# Mutating a nanobody at its interface with a DUF4325 protein

The target is a DUF4325 domain-containing protein from Fusobacteriaceae.

Target sequence: MTIKIINFIEHGPEVLFNKISENLKKKKNIILDFHSLESLNYGFLEESIGKLLDSYTFEALQFKITFKNVDVGIKEMLAKIIKEKSL

Starting nanobody, numbered sequentially along the chain: EVQLVESGGGVVQPGGSLRLSCAASGFPIRRYIMYWYRQAAGIERELIASIDQLGITNYVDSVKGRFTISRDNSENTMYLQMNSLRAEDTGLYYCAAELVFAGVSLANYWGQGTLVTVSS

Computed backbone of the complex, before any changes:
Amino acid sequence: MTIKIINFIEHGPEVLFNKISENLKKKKNIILDFHSLESLNYGFLEESIGKLLDSYTFEALQFKITFKNVDVGIKEMLAKIIKEKSL
Amino acid sequence: EVQLVESGGGVVQPGGSLRLSCAASGFPIRRYIMYWYRQAAGIERELIASIDQLGITNYVDSVKGRFTISRDNSENTMYLQMNSLRAEDTGLYYCAAELVFAGVSLANYWGQGTLVTVSS
């Protein structure tokens, strides 16, 4: 299942979180595609992808989700979120 | 502030032993792949050992059987036990940490190095 992050920017982080969670519950491997995103609001990432770490461990998620086309600025935000979410 | 600090380097005779430490601050190492690199004068930095989040280790052939990498997640510290040291082991030893998540390298941190000199 491929989810293009750019298609969720205008719908909000909760819609993206619910879409990811829905597919995780169906036990699908998920590709999160950051194509066309050079920057992204930190709060958007925290409330969508970061929120998954409130319910799933790092170890449970790291092989179910694959990131693609992640710009360096977004990598830095994701790293910060993961550092702060010590499950 | 993220920091990696190596220690335990020094001067040792051939056949001797040293134990290097890499103390991390500002992040928990348990989720990181940890590395030791070395750099001899005039040579590019060489990966010599790694230990992943599950404790699986890898070594380059030149150190296999002599060096042992280990991690203590509760002390937030990685180690390199170096036995049967040789002159060619002389160099600056760096620790590094890599965060890999969802198939992407999200962060890399480096220490400043500790010097190991093996001489008669």

Every structure and outcome here comes from computation, not from a laboratory measurement.

## The CDR3 loop

Binder A102 lies against target I65, T66 and F67, and its backbone hydrogen-bonds to the backbones of Q62 and F67. Is the A102->L mutant a weaker or stronger partner for the target than its parent, the best design so far?

Prediction: Much weaker, it appears. The mutant cannot be placed reliably on the target. Where two backbones run this close, there is probably too little room for leucine.

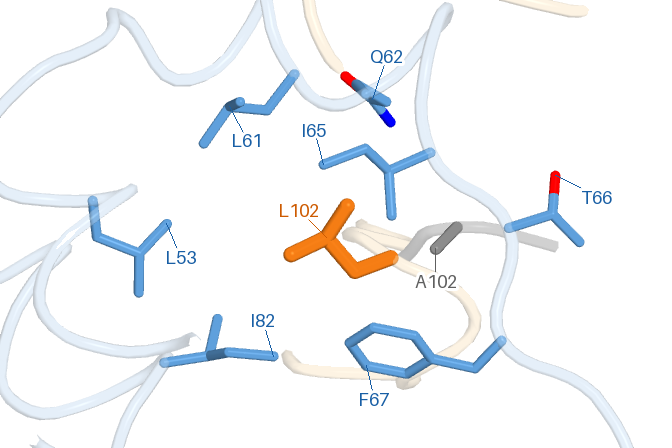
A102->L near target Q62, I65, T66 and F67, with the old side chain gray, the new one orange and target residues blue. Here and below, any dashes link polar atoms that lie close in one sampled model; the description keeps to bonds found in a majority of the models.

Binder S105 only grazes target K75. Does S105->F weaken or strengthen the binder's grip?

Prediction: It weakens it. Phenylalanine also just brushes K75, so its own contacts explain little. The loop may settle differently: among other shifts, binder L99 leaves target A79 and I82, and binder L106 trades target K75 for I82.

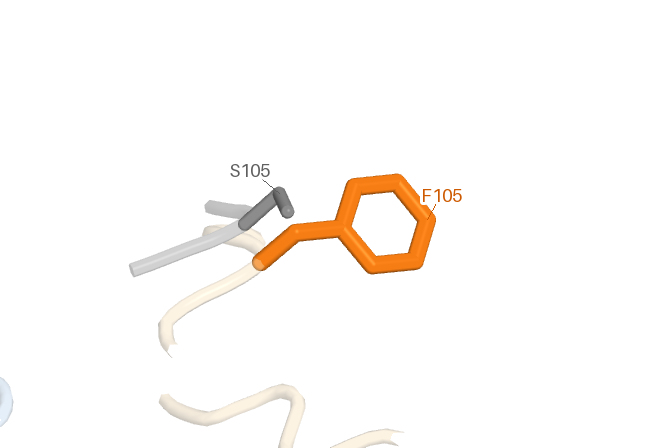
S105->F, with no target residue near enough to be drawn.

Binder F101 nestles among target F58, L61, Q62, F67 and I82. True or false: F101->M would outperform the parent in binding the target.

Prediction: False, it would fall far short. No dependable bound arrangement emerges. Methionine is hydrophobic, but its thin, flexible chain probably cannot fill this largely nonpolar pocket as a flat ring does.

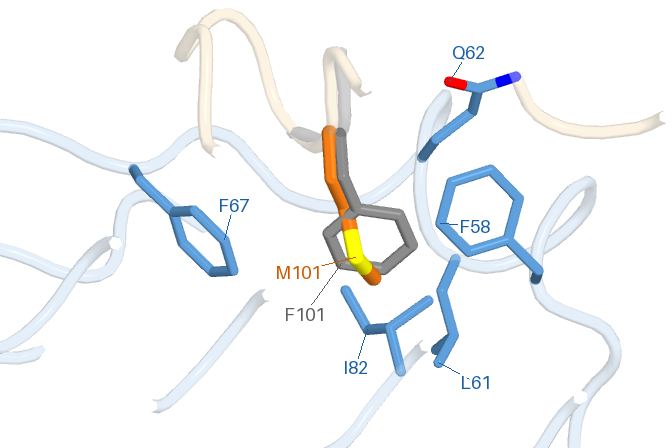
F101->M among target F58, L61, Q62, F67 and I82.

F101->Y keeps the binder's ring in that pocket and adds a hydroxyl. What does it do to binding?

Prediction: It weakens binding. Tyrosine retains the same neighbors and hydrogen-bonds to the backbones of target F58 and Q62, but binder A102 loses its backbone bond to Q62. Making room for the hydroxyl seems to cost more than the new bonds repay.

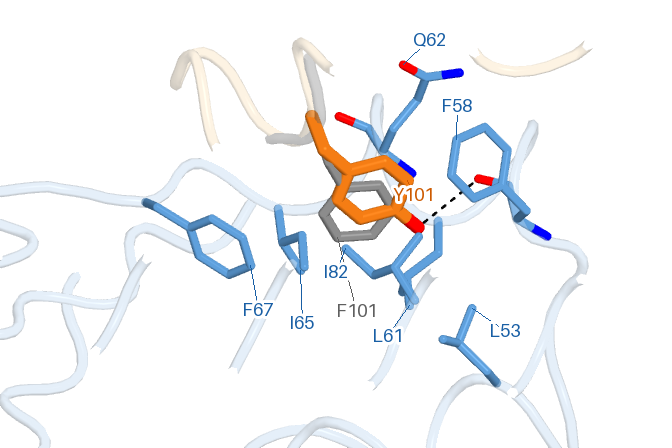
F101->Y among target F58, L61, Q62, I65, F67 and I82.

## CDR1 and CDR2

Binder R31, in CDR1, rests against target F58 and S86. How would you describe the impact of R31->Y on binding?

Prediction: Positive, most likely, and this mutant becomes the parent. Tyrosine touches the same target residues. Its ring may suit F58 in this setting, though the contacts alone do not explain the gain.

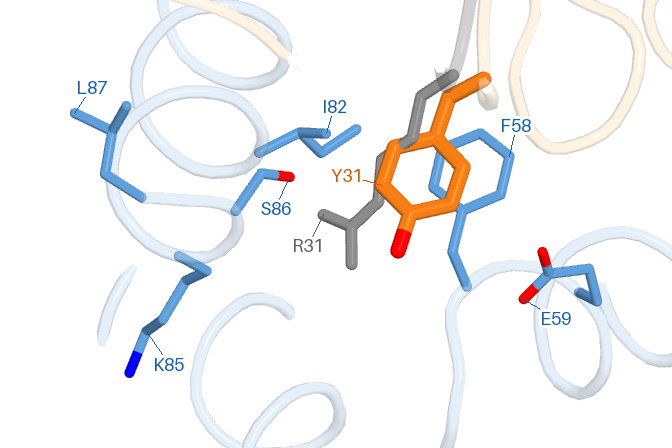
R31->Y beside target F58, E59, S86 and L87.

Neither binder Y32 in CDR1 nor L54 in CDR2 keeps a lasting contact with the target. Does Y32->L/L54->A disrupt the association?

Prediction: No, association is promoted, and both mutations join the parent. The new residues also stay off the target, but binder F27 gains contact with target K83 and S86, and binder Y109 hydrogen-bonds to K83. Meanwhile binder P28 leaves target S86, and binder L99 leaves target I82. The benefit looks indirect, perhaps through loop shape, and cannot be assigned to either mutation alone.

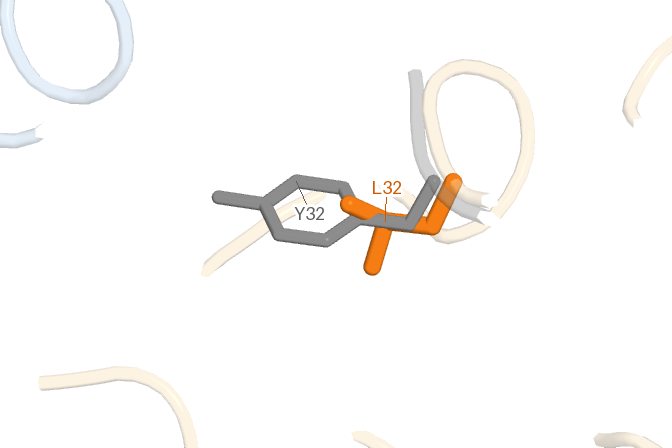
Y32->L, with no target residue close enough to appear.

## Along CDR3 and across to F27

Binder L106 lies on target K75, L78 and A79, all in a helix, while binder S105 skims K75. Is S105->H/L106->I a weaker or stronger partner for the target?

Prediction: Far weaker, it appears. Histidine still only skims K75, and isoleucine keeps L78 and A79 but loses K75. Binder L99 also leaves target A79, and binder Y109 loses its bond to target K83. Isoleucine's branching near the backbone may fit poorly, but the histidine could also be responsible.

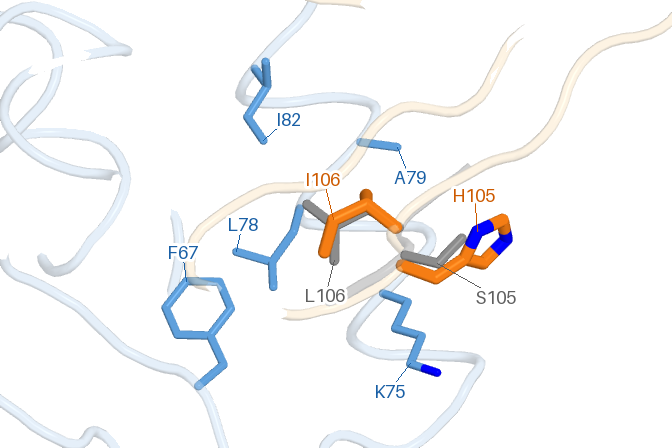
S105->H/L106->I near target F67, K75, L78, A79 and I82.

Binder Y109 hydrogen-bonds to target K83. Would you say Y109->R weakens or strengthens the grip?

Prediction: It weakens it. Arginine finds no lasting partner on the target. Both it and lysine are positively charged, so repulsion from K83 is a plausible cause.

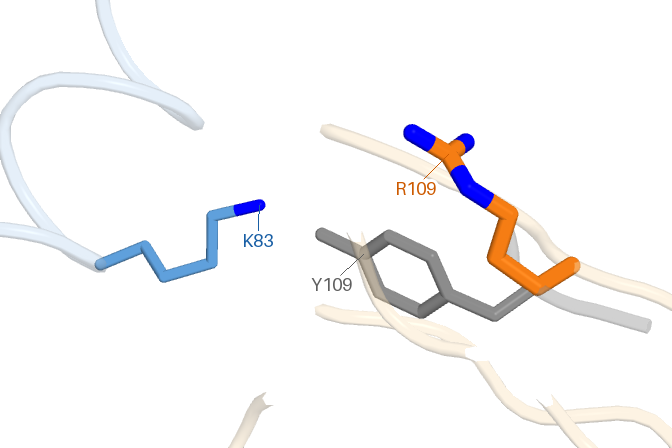
Y109->R beside target K83.

Binder F101 occupies the pocket lined by target F58, L61, Q62, F67 and I82. True or false: F101->V would bind better than the parent.

Prediction: False, it would do far worse. The complex has no convincing arrangement. Valine is probably too short to fill the pocket, and as with methionine, being hydrophobic does not seem to be enough.

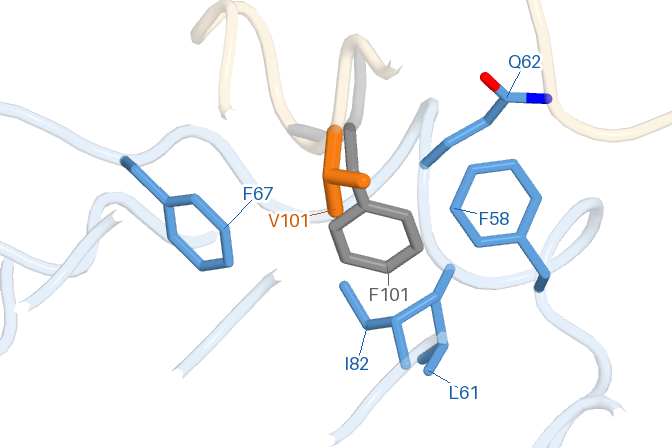
F101->V among target F58, L61, Q62, F67 and I82.

Binder A102 pairs its backbone with target Q62 and F67 and touches I65, T66 and F67. What does A102->V do to binding?

Prediction: It greatly weakens binding. Valine keeps hydrogen bonds to Q62 and F67 but loses T66. Binder F101 loses target Q62, and the bond from binder Y109 to target K83 goes too. Even modest extra bulk seems to displace the loop, and new contacts by binder F27 and V100 do not compensate.

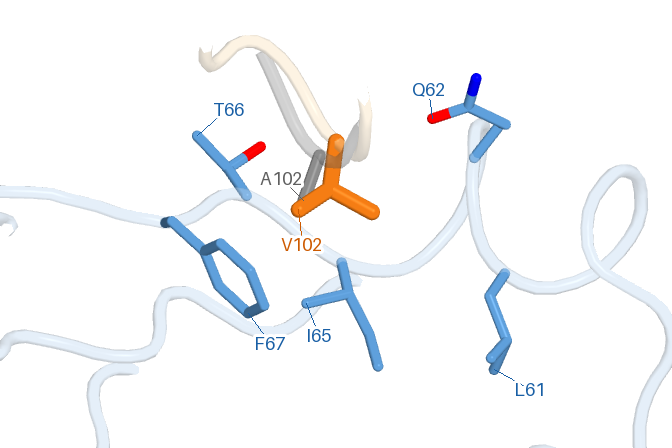
A102->V beside target L61, Q62, I65, T66 and F67.

Binder V104 touches target F67 and K75, and binder L106 touches target K75, L78 and A79. How would you describe the impact of V104->Y/L106->M?

Prediction: Strongly negative, most likely. Tyrosine adds contact with target V70 and hydrogen bonds to the backbones of N69 and V70. Methionine reaches target F67 and I82 but gives up K75. Elsewhere, binder L99 and Y109 lose target A79 and K83, respectively. The longer side chains may shift the loop, though their separate effects are unknown. Added contacts need not mean better predicted binding.

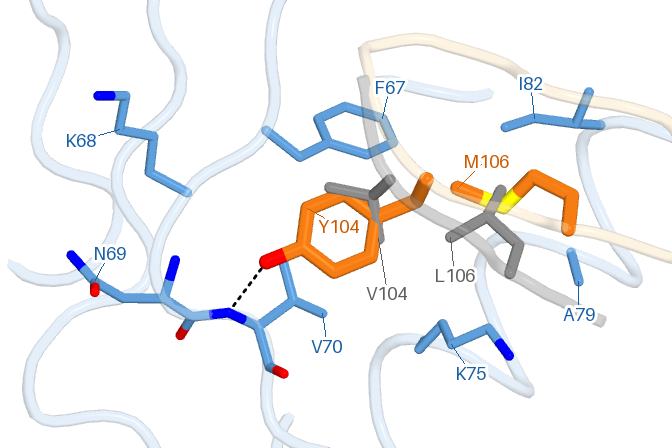
V104->Y/L106->M near target F67, N69, V70, K75, A79 and I82.

In CDR1, binder F27 leans on target K83 and S86. Does F27->R disrupt the association?

Prediction: Yes, severely. Arginine makes only glancing contact with S86, while binder L99 loses target A79 and binder L106 loses target K75 and L78. The ring may help seat the whole binder, a job that a positive charge near K83 would do poorly.

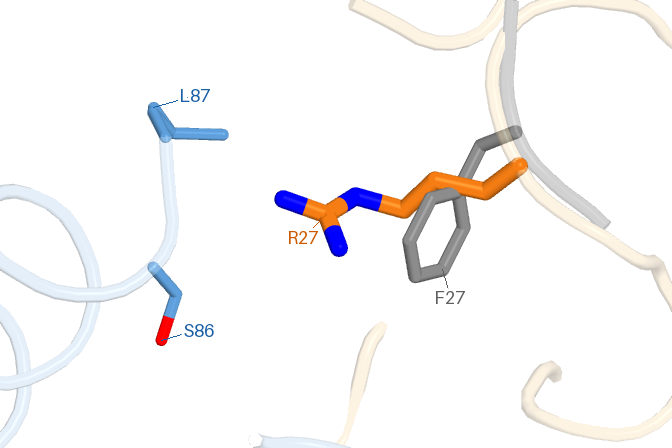
F27->R near target S86 and L87, with the old binder laid onto the new pose.

Back in CDR3, binder A102 fits against target I65, T66 and F67, with backbone bonds to Q62 and F67. Is A102->M, with its unbranched side chain, a weaker or stronger partner?

Prediction: Much weaker, it appears. Methionine reaches target L61 but loses T66 and the bond to Q62, and binder F101 loses both L61 and Q62. Since leucine, valine and methionine all fare badly, size is a likelier problem than branching.

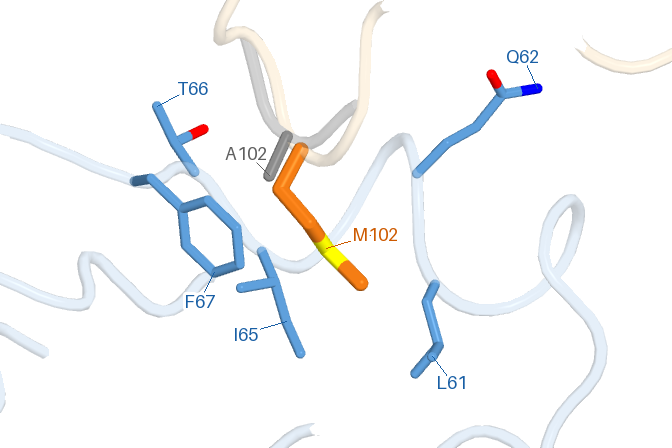
A102->M beside target L61, Q62, I65, T66 and F67.

Binder L106 covers target K75, L78 and A79. Does L106->R weaken or strengthen the grip?

Prediction: It weakens it sharply, leaving no trustworthy placement on the target. A positive charge is probably unwelcome on this patch of nonpolar side chains bordered by lysine.

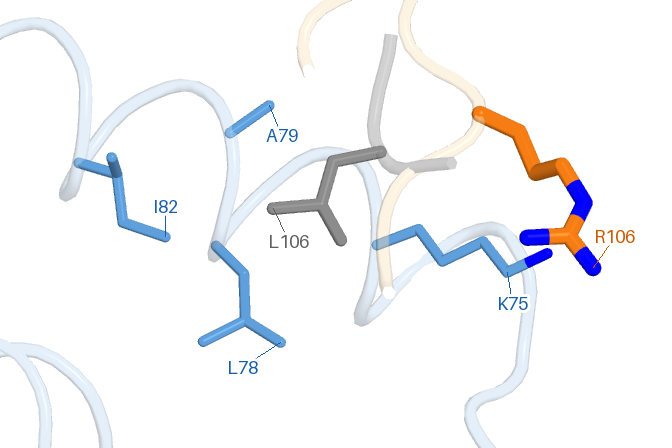
L106->R near target K75, L78, A79 and I82, with the mutant laid onto the earlier design's pose.

Binder Y109 has its hydrogen bond to target K83 in the parent. True or false: Y109->E would outperform the parent.

Prediction: False, the two would roughly tie, and tyrosine stays. Glutamate hardly reaches K83 and forms no salt bridge. The hydrogen bond may be dispensable, or a loose attraction between opposite charges may offset its loss. Either reading fits arginine doing worse here.

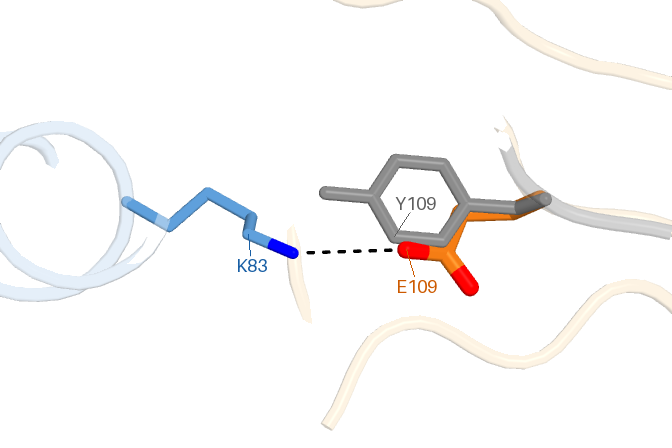
Y109->E beside target K83.

Binder L99 sits against target F58 and A79. What does L99->W do to binding?

Prediction: It weakens binding greatly. Tryptophan adds target I82 and K83, and CDR1 picks up contacts with target E59 and L87. However, binder F27, L106 and Y109 lose target S86, L78 and K83, respectively. The large ring probably crowds its neighbors out of position.

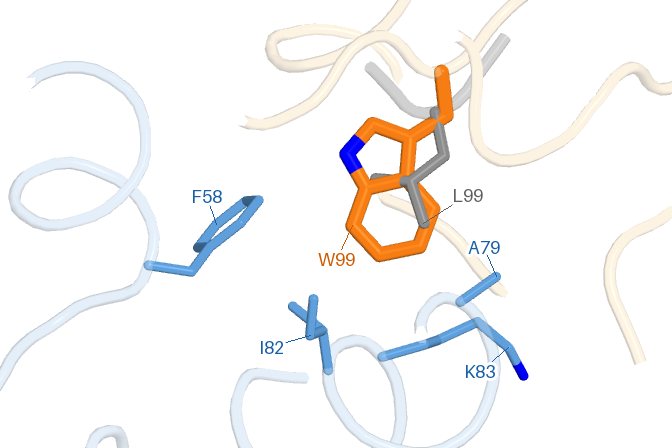
L99->W among target F58, A79, I82 and K83.

## Around target E59 and Q62

Binder Y31 now touches target F58, E59 and S86. How would you describe the impact of Y31->R, which restores the starting residue?

Prediction: Positive, most likely, and this mutant becomes the parent. Arginine lies against target F58 and E59, forms a salt bridge with E59 and hydrogen-bonds to the backbone of L87. Binder F27 trades target S86 for F58. In the starting design, arginine makes neither polar interaction, so Y32->L/L54->A may have changed what it can reach. That would explain why opposite mutations each help in their own parent.

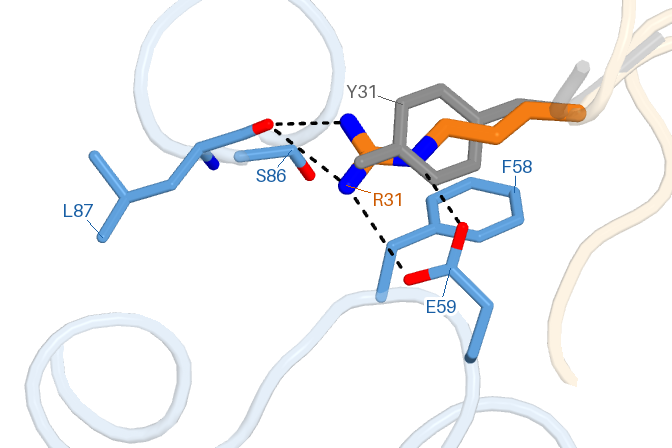
Y31->R beside target F58, E59, S86 and L87.

Binder R30 also forms a salt bridge with target E59, while binder L99 touches target F58 and A79. Does R30->H/L99->Y disrupt the association?

Prediction: Yes, badly. Histidine makes a hydrogen bond in place of the salt bridge, and tyrosine keeps leucine's partners while bonding to the backbone of target K83. Binder R31 swaps its bond to target L87 for one to S86, and binder Y109 loses K83. The lost charge, the added bulk or both could be responsible.

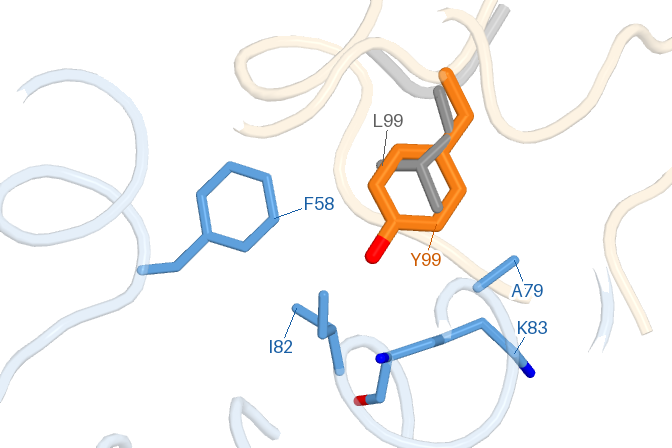
L99->Y among target F58, A79, I82 and K83.

Binder I29 in CDR1 has no persistent target contact, and binder Q53 in CDR2 just brushes target Q62. Is I29->V/Q53->R a weaker or stronger partner?

Prediction: Apparently neither, so the parent stays. Valine remains off the target, and arginine hydrogen-bonds to Q62. Such a bond may gain little if it only replaces bonds to water, although the two mutations could also cancel.

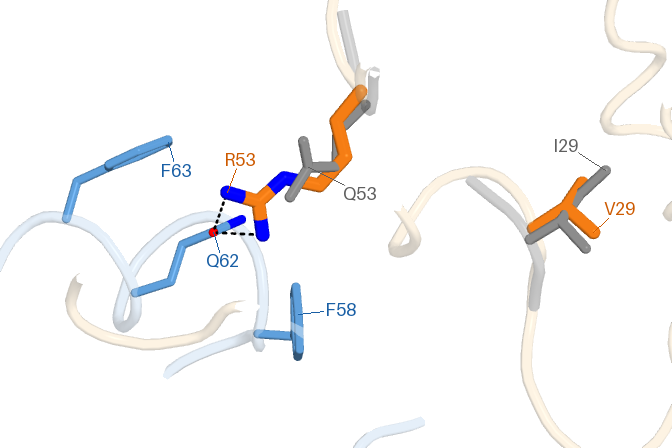
I29->V/Q53->R near target F58, Q62 and F63.

## The interface as a whole

The best design overall: EVQLVESGGGVVQPGGSLRLSCAASGFPIRRLIMYWYRQAAGIERELIASIDQAGITNYVDSVKGRFTISRDNSENTMYLQMNSLRAEDTGLYYCAAELVFAGVSLANYWGQGTLVTVSS

It is predicted to bind far better than the start, with a confidently modelled interface. Because position 31 returns to arginine, the only net change is Y32->L/L54->A, a pair that appears to act without touching the target.

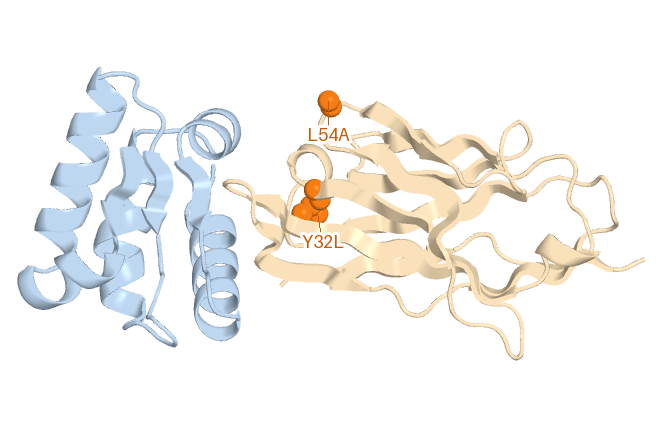
The final complex, with the target pale blue, the binder pale orange and the side chains changed by Y32->L/L54->A as orange spheres.

The predictions favor a closely fitted, nonpolar CDR3. Binder position 101 does best with phenylalanine in the pocket around target F58, L61, F67 and I82, where even tyrosine falls short. Binder position 102 favors little alanine, which seems to let the backbone pair with target Q62 and F67. Leucine suits binder positions 99 and 106 against the target's helices, and valine suits 104, though its replacement is tested only in a double mutant.

Around this core, the predictions favor the binder's F27 ring against target F58 and K83, and arginines at binder positions 30 and 31 facing target E59. The case for R30 rests on a double mutant, and R31 wins only alongside binder L32 and A54. Binder position 109 accepts tyrosine or glutamate near target K83.

They argue against extra bulk at binder positions 99, 102 and 105, loss of the ring at 101, and positive charge at 27, 106 or 109, all near target lysines. New contacts that come at the expense of the existing CDR3 fit tend to lower predicted binding.